Client: The target is a flavodoxin-like domain-containing protein from Akkermansia: MEITIIYGTETGNSESLAQDARAKLTKLGHQAKVVDMEGMTVEQLKNAGTLLVITSTWGDGEPPTNAEALHQELKDSSEDLSEVSYAVFALGDEFYENFCQAGKDFDSFLECLKAQRLLPVVLSNGDHDDTFPEWVDAIAEKLS

The starting binder is a nanobody, numbered sequentially along its chain: EVQLVESGGGLVQAGGSLRLSCVASGIDISLIQMAWYRQPPGNERDWVATILAGFTGYADSVKGRFTVSRDNAKNTLYLQMNSLEPEDTATYYCWDAYYGIWGQGTLVTVSS

A model of the two together, with the target as the first chain:
Amino acid sequence: MEITIIYGTETGNSESLAQDARAKLTKLGHQAKVVDMEGMTVEQLKNAGTLLVITSTWGDGEPPTNAEALHQELKDSSEDLSEVSYAVFALGDEFYENFCQAGKDFDSFLECLKAQRLLPVVLSNGDHDDTFPEWVDAIAEKLS
Amino acid sequence: EVQLVESGGGLVQAGGSLRLSCVASGIDISLIQMAWYRQPPGNERDWVATILAGFTGYADSVKGRFTVSRDNAKNTLYLQMNSLEPEDTATYYCWDAYYGIWGQGTLVTVSS
């Protein structure tokens, strides 16, 4: 199955996780690729097949810089993404009022555009939990 | 108004077992991410376990000894703690990841 992994990051953490997910899913026989959210459009997402979103949150709940354009386009879009299956992994810090807001937004926007959720959004407490490997395993199980 | 109330803490001898409960109100925990954290005396709050539809995750220090679960009909999160050790002594908190709500905590003391 073709898997498109997109990431939103300021410091590279989400990109590193995206590469880890690609490596694991590729070893399991999937066709996985990692794509920077910068320059990504909603039209391109329509052909993603299985879409994995890995993103942090910045500022007062804002998406990372490389995710800003896609975040806004998804929010404003009326495209039909009903052929896209997706899951979101959000990196956050429990001490911020807007915990994991960018990830929550992506999850909500994709649902509103009729994309098919594979798993509920995972809201990671950054360096304080180790939920990412379990998320990748759960995705692999859903695709098998 | 979201509220989480932990209970079930107490004094237990090493090797013993204890089950903690976290009753939620104002929120439906059935499809949201819930977690347990603990704060040992004089230390920072540490992640213990996470539960979400489709998977659970555990800190290495508790794998094989602790089990997180929930009863959706009772809107209650559980932590079953077996083979308790003195280093498990802490105040245990439940946490709702979606709204960021913490419970008040329940104290677990494991005596040698």
């Amino acid at each position: 199955m073709e898997i498109t992994i997109i990431y939103g990051t300021e410091t590279g953490n989400s990109e590193s996780l995206a590469q880890d997910a690609r490596a694991k899913l590729t070893k399991l026989g999937h066709q996985a690729k990692v794509v920077d959210m910068e320059g990504m459009t909603v039209e391109q997402l329509k052909n993603a097949g299985t879409l994995l979103v890995i993103t942090s949150t910045w500022g007062d709940g804002e998406p990372p810089t490389n995710a800003e354009a896609l975040h806004q386009e998804l929010k404003d879009s009326s495209e039909d993404l009903s052929e896209v299956s997706y899951a979101v992994f959000a990196l956050g810090d429990e001490f911020y009022e807007n915990f994991c807001q960018a990830g929550k937004d992506f999850d909500s926007f994709l649902e509103c555009l009729k994309a098919q959720r594979l798993l509920p959004v995972v809201l990671s407490n950054g360096d304080h939990d180790d939920t990412f490997p379990e998320w990748v395993d759960a995705i692999a199980e859903k695709l098998s | 108004e979201v509220q989480l109330v932990e209970s079930g803490g107490g004094l237990v001898q090493a090797g013993g077992s204890l089950r903690l409960s976290c009753v939620a109100s104002g929120i439906d925990i059935s499809l949201i991410q819930m977690a347990w954290y603990r704060q040992p005396p004089g230390n920072e709050r540490d992640w213990v376990a996470t539960i979400l539809a489709g998977f659970t995750g555990y800190a290495d220090s508790v794998k094989g000894r602790f089990t997180v679960s929930r009863d959706n009909a009772k809107n209650t999160l559980y932590l079953q703690m077996n083979s308790l050790e003195p280093e498990d002594t802490a105040t245990y908190y439940c946490w709702d990841a979606y709204y960021g709500i913490w419970g008040q905590g329940t104290l677990v003391t494991v005596s040698s």

Where does it sit?

Consultant: All structures and outcomes here are computed, not measured. The nanobody covers a target strand carrying Val122, Leu123 and Asn125, an acidic helix carrying Asp130, Thr131 and Glu134, and loops bearing Glu94, Phe99 and Pro120. Its Gln33 hydrogen-bonds to the backbone of Leu123, while its Trp47 lies against the helix.

Client: What does the first trial, Thr50Asp in CDR2, do?

Consultant: It is expected to reduce affinity sharply. The binder's Thr50 rests against target Thr131, and with aspartate no reliable complex emerges. Nearby target carboxylates probably repel the added negative charge.

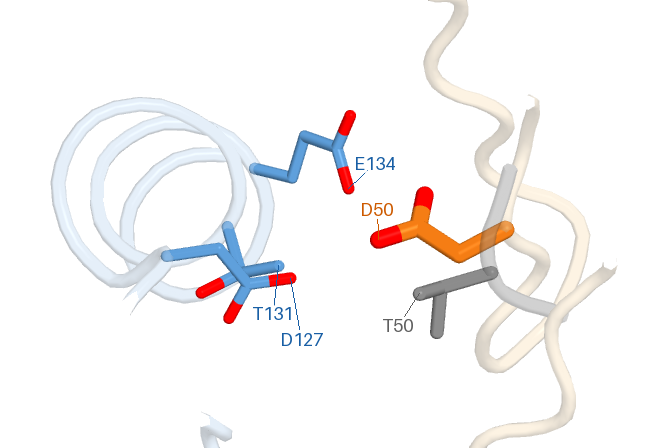
Thr50Asp near target Asp127, Thr131 and Glu134, with the old side chain gray, the new one orange and target residues blue. Each close-up shows one of several predicted models, with close polar atoms joined by dashes; the text counts only contacts that most of the models share.

Client: And Leu52Gly/Ala97Val/Tyr98Ser, spanning CDR2 and CDR3?

Consultant: That comes out far behind in the prediction. Originally, Leu52 touches target Pro120 and Val122, Ala97 meets target Leu123, and Tyr98 lies against target Lys104, with a backbone hydrogen bond. The variant has no dependable placement, and the blame cannot be divided among the substitutions.

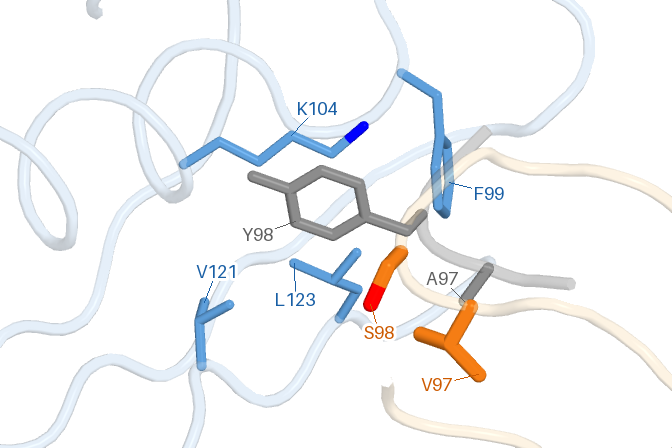
Ala97Val/Tyr98Ser beside target Phe99, Lys104, Val121 and Leu123.

Client: What about Leu52Pro alone?

Consultant: It is expected to hurt badly, leaving the binding mode uncertain. Proline cannot match leucine's reach toward the target's nonpolar Pro120 and Val122, and may also distort CDR2.

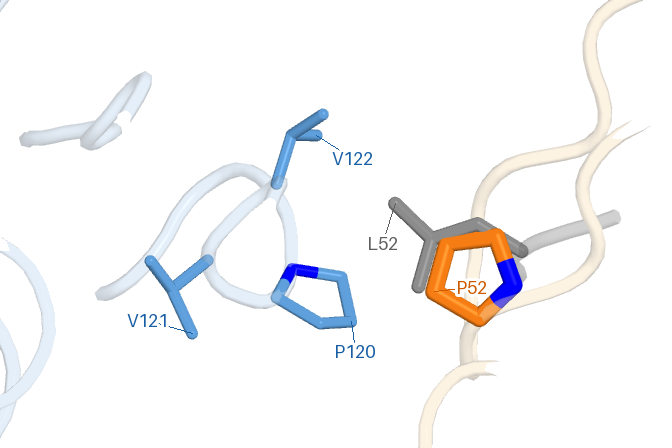
Leu52Pro facing target Pro120, Val121 and Val122.

Client: How does Ala97Glu fare?

Consultant: It falls far behind in the prediction, with no convincing complex. Replacing the methyl group beside target Leu123 probably forces a larger, charged side chain into a tight, greasy spot.

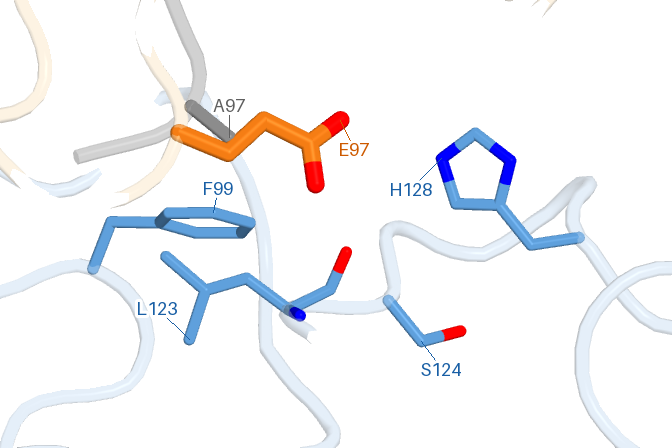
Ala97Glu near target Phe99, Leu123, Ser124 and His128.

Client: And Gly54Ser/Ala97Gly/Tyr98Leu?

Consultant: This trial is expected to reduce affinity greatly. The binder's Gly54 only grazes target Ala138, whereas the other two positions meet target Leu123 and Lys104. The variant finds no trustworthy placement, and this trial alone cannot single out a cause.

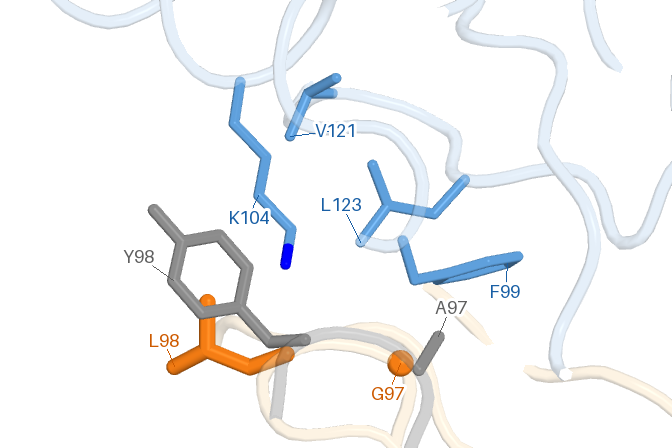
Tyr98Leu and Ala97Gly, laid onto the earlier design's pose, near target Phe99, Lys104, Val121 and Leu123.

Client: What happens with Phe55Leu in CDR2?

Consultant: The prediction is about level. Phenylalanine contacts target Val122 and Glu134; leucine keeps Glu134 and trades Val122 for Trp135. The aromatic ring seems dispensable, and the starting design remains the current lead.

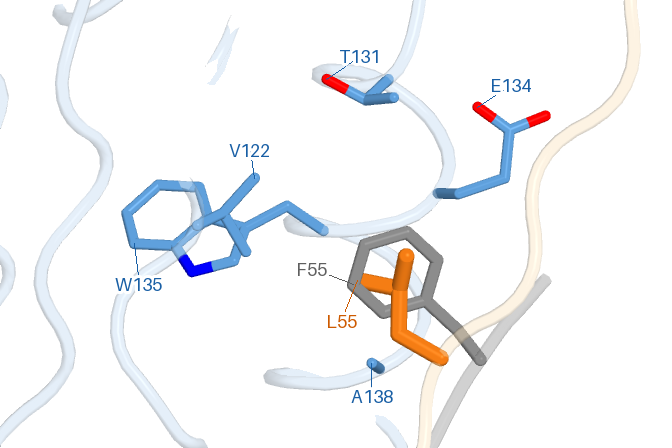
Phe55Leu among target Val122, Thr131, Glu134, Trp135 and Ala138.

Client: And Leu31Glu in CDR1?

Consultant: Predicted affinity hardly changes. Neither side chain makes lasting contact with the target, which may be why the charge is tolerated.

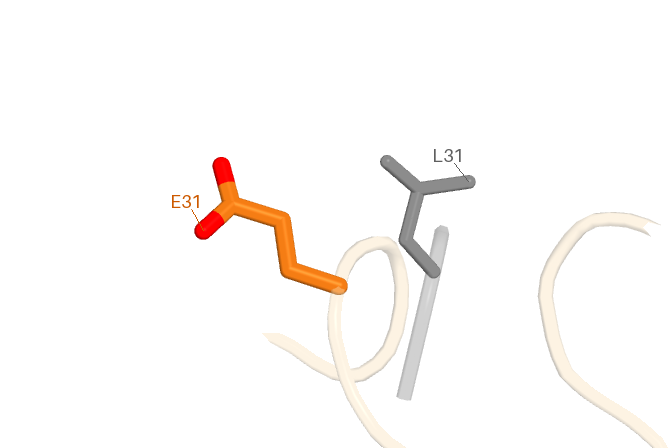
Leu31Glu, with no target residue close enough to draw.

Client: What does Ala97Gly do by itself?

Consultant: It is expected to hurt severely. Without the methyl group against target Leu123, no reliable complex forms; lost packing and a floppier CDR3 are both plausible reasons. This substitution could suffice to explain the result of Gly54Ser/Ala97Gly/Tyr98Leu.

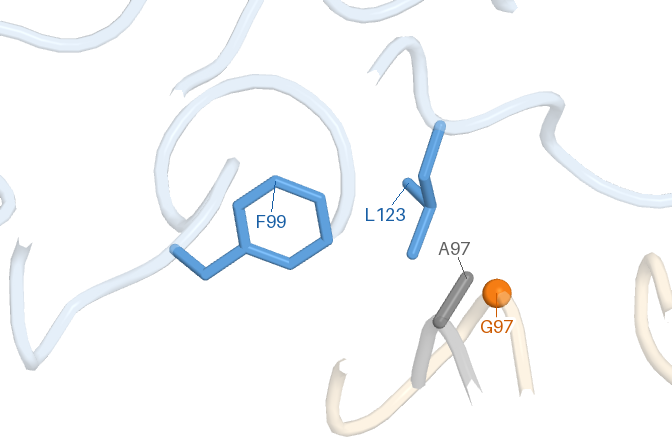
Ala97Gly next to target Phe99 and Leu123.

Client: How about Thr56Tyr in CDR2?

Consultant: It is expected neither to help nor to hurt. Both residues merely brush target Glu134, so the ring apparently finds nothing new to rest on.

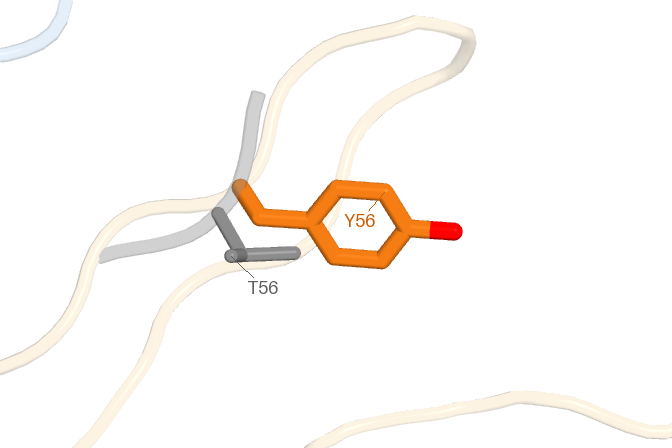
Thr56Tyr, with no target residue near enough to show.

Client: And Tyr98His?

Consultant: It comes out roughly even in the prediction. Histidine gives up tyrosine's packing and backbone hydrogen bond with target Lys104 and gains no persistent replacement, suggesting those contacts contribute little.

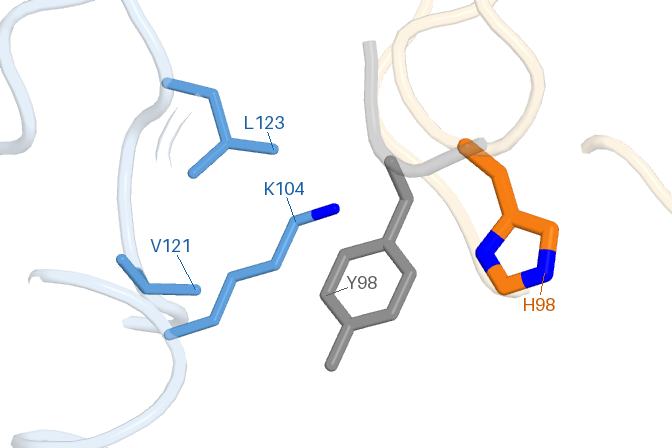
Tyr98His near target Lys104, Val121 and Leu123.

Client: What of Leu31Lys/Phe55Leu/Tyr99His?

Consultant: A large drop in affinity is expected, and the complex becomes uncertain. Phe55Leu is neutral alone, while the binder's Leu31 and Tyr99, the latter in CDR3, have no regular target partners. The contacts do not explain this result.

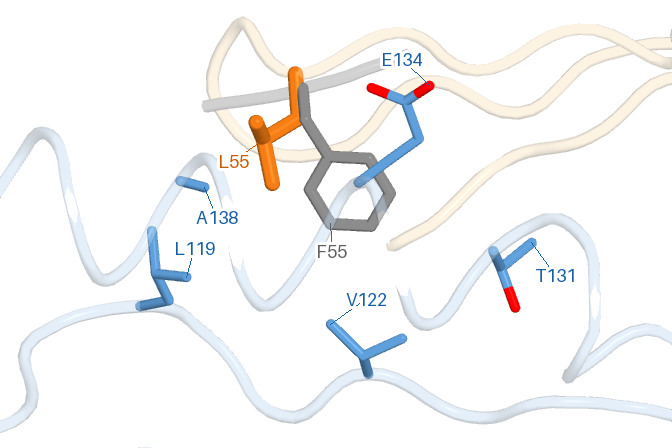
Phe55Leu near target Leu119, Val122, Thr131, Glu134 and Ala138.

Client: And Phe55Ala?

Consultant: It comes out ahead in the prediction and becomes the current lead. Alanine keeps target Glu134 but releases Val122, and the nanobody resettles. Its Ile32 now meets target Pro120, its Gln33 meets Val122, and its Thr50 meets Glu134. Meanwhile, Gln33 loses both its hydrogen bond and its packing with target Leu123, and Leu52 leaves Pro120. Since leucine here is neutral, a much smaller side chain may be what permits a better fit.

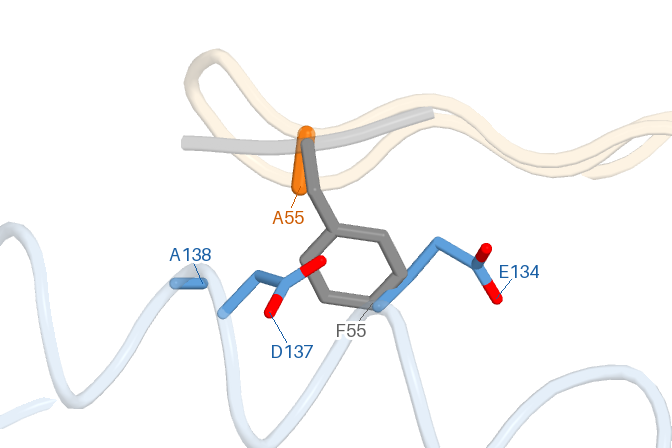
Phe55Ala, with the old binder laid onto the new pose, near target Glu134, Asp137 and Ala138.

Client: What does Gly57Leu/Tyr58Phe/Tyr98Asp do on top of that?

Consultant: It is expected to enhance affinity greatly, and carries forward as the current lead. In CDR2, Gly57's backbone hydrogen bond to target Glu134 gives way to leucine lying against Glu134 and Trp135. Phe58 skims Glu134, where tyrosine had no lasting contact. Tyr98, by now resting on target Pro120 and Val121, becomes an aspartate with no regular partner.

The nanobody moves again: its Gln33 regains both interactions with target Leu123 and its Trp47 reaches Glu134, while the contacts its Ile32, Gln33 and Thr50 had just gained disappear. Leu57's nonpolar contact is a plausible contributor, but no substitution is isolated.

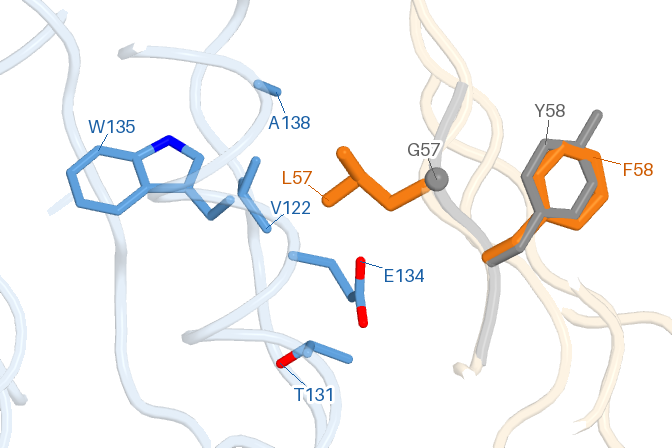
Gly57Leu/Tyr58Phe, with the old binder laid onto the new pose, near target Val122, Thr131, Glu134, Trp135 and Ala138.

Client: And Ala97Gly in this background?

Consultant: It lands far behind the current lead in the prediction. Alanine's firm contact with target Leu123 becomes glancing touches on Phe99, Lys104 and Leu123, and the binder's Leu57 loses target Trp135. That methyl group may help seat the wider interface, so Ala97 stays.

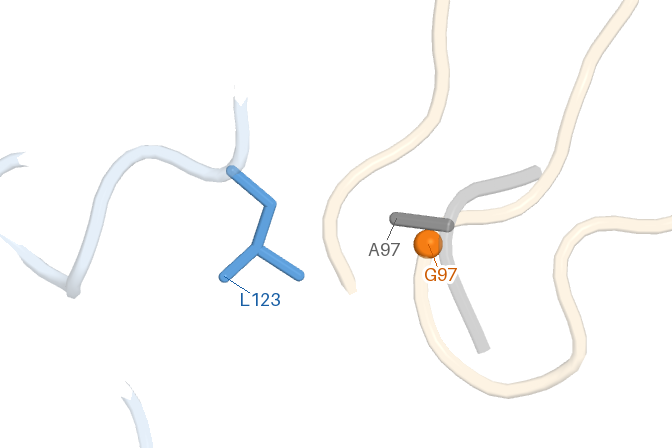
Ala97Gly beside target Leu123.

Client: What about Gly100Arg in CDR3?

Consultant: It is expected to help, and joins the current lead. Glycine hardly reaches target Glu94. Arginine hydrogen-bonds to the target backbone at Glu94, Tyr96 and Glu97, and lies against Glu94 and Phe99. Its long, positive side chain, rich in hydrogen-bond donors, seems well suited to this acidic loop. Elsewhere, the binder's Lys63 gains a salt bridge with target Asp137, while its Tyr37 loses packing against Asp127.

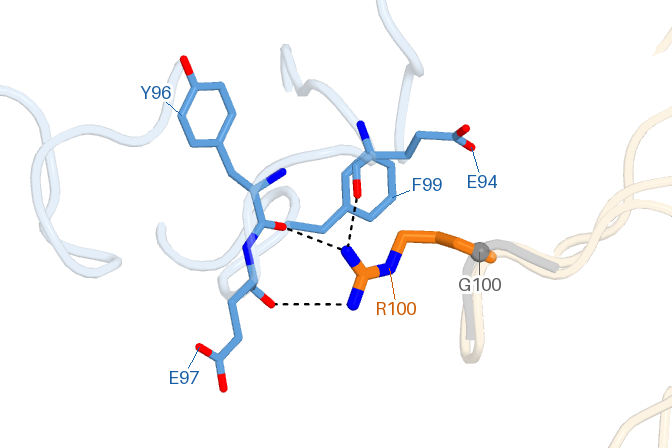
Gly100Arg with target Glu94, Tyr96, Glu97 and Phe99.

Client: Which design is best overall?

Consultant: The one carrying Phe55Ala/Gly57Leu/Tyr58Phe/Tyr98Asp/Gly100Arg, which comes out far ahead of the start in the prediction, with a confidently modelled interface: EVQLVESGGGLVQAGGSLRLSCVASGIDISLIQMAWYRQPPGNERDWVATILAGATLFADSVKGRFTVSRDNAKNTLYLQMNSLEPEDTATYYCWDADYRIWGQGTLVTVSS

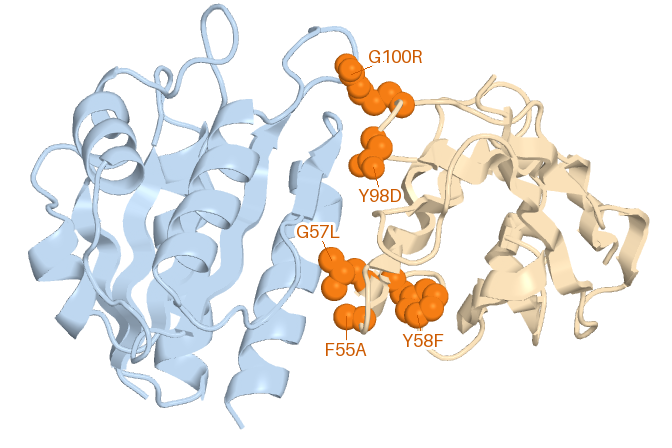
The whole final complex, target pale blue and binder pale orange, with side chains differing from the start as orange spheres.

Client: So what does this target want from a binder?

Consultant: Along the target's strand, the predictions favor close nonpolar fit and a backbone hydrogen bond: binder Ala97 and Gln33 at Leu123, and Leu52 against Pro120 and Val122. At the target's helix, they favor a small residue at binder position 55, with Trp47 and probably Leu57 supplying hydrophobic bulk.

The acidic patches appear to suit positive charges and hydrogen-bond donors. Binder Arg100 engages the Glu94 loop, Lys63 pairs with Glu134 and Asp137, and Tyr37 hydrogen-bonds to Asp127. Binder Trp95 and Trp102 both hydrogen-bond to Glu94, with Trp95 also covering target Phe99 and Asn125. Binder Asp60 remains close to target Glu134, a possible repulsion that no trial tests.

Binder positions 31, 56 and 98 tolerate the single substitutions tried. The predictions argue against aspartate at 50, proline at 52, and either removing Ala97's methyl group or replacing it with glutamate's charged side chain.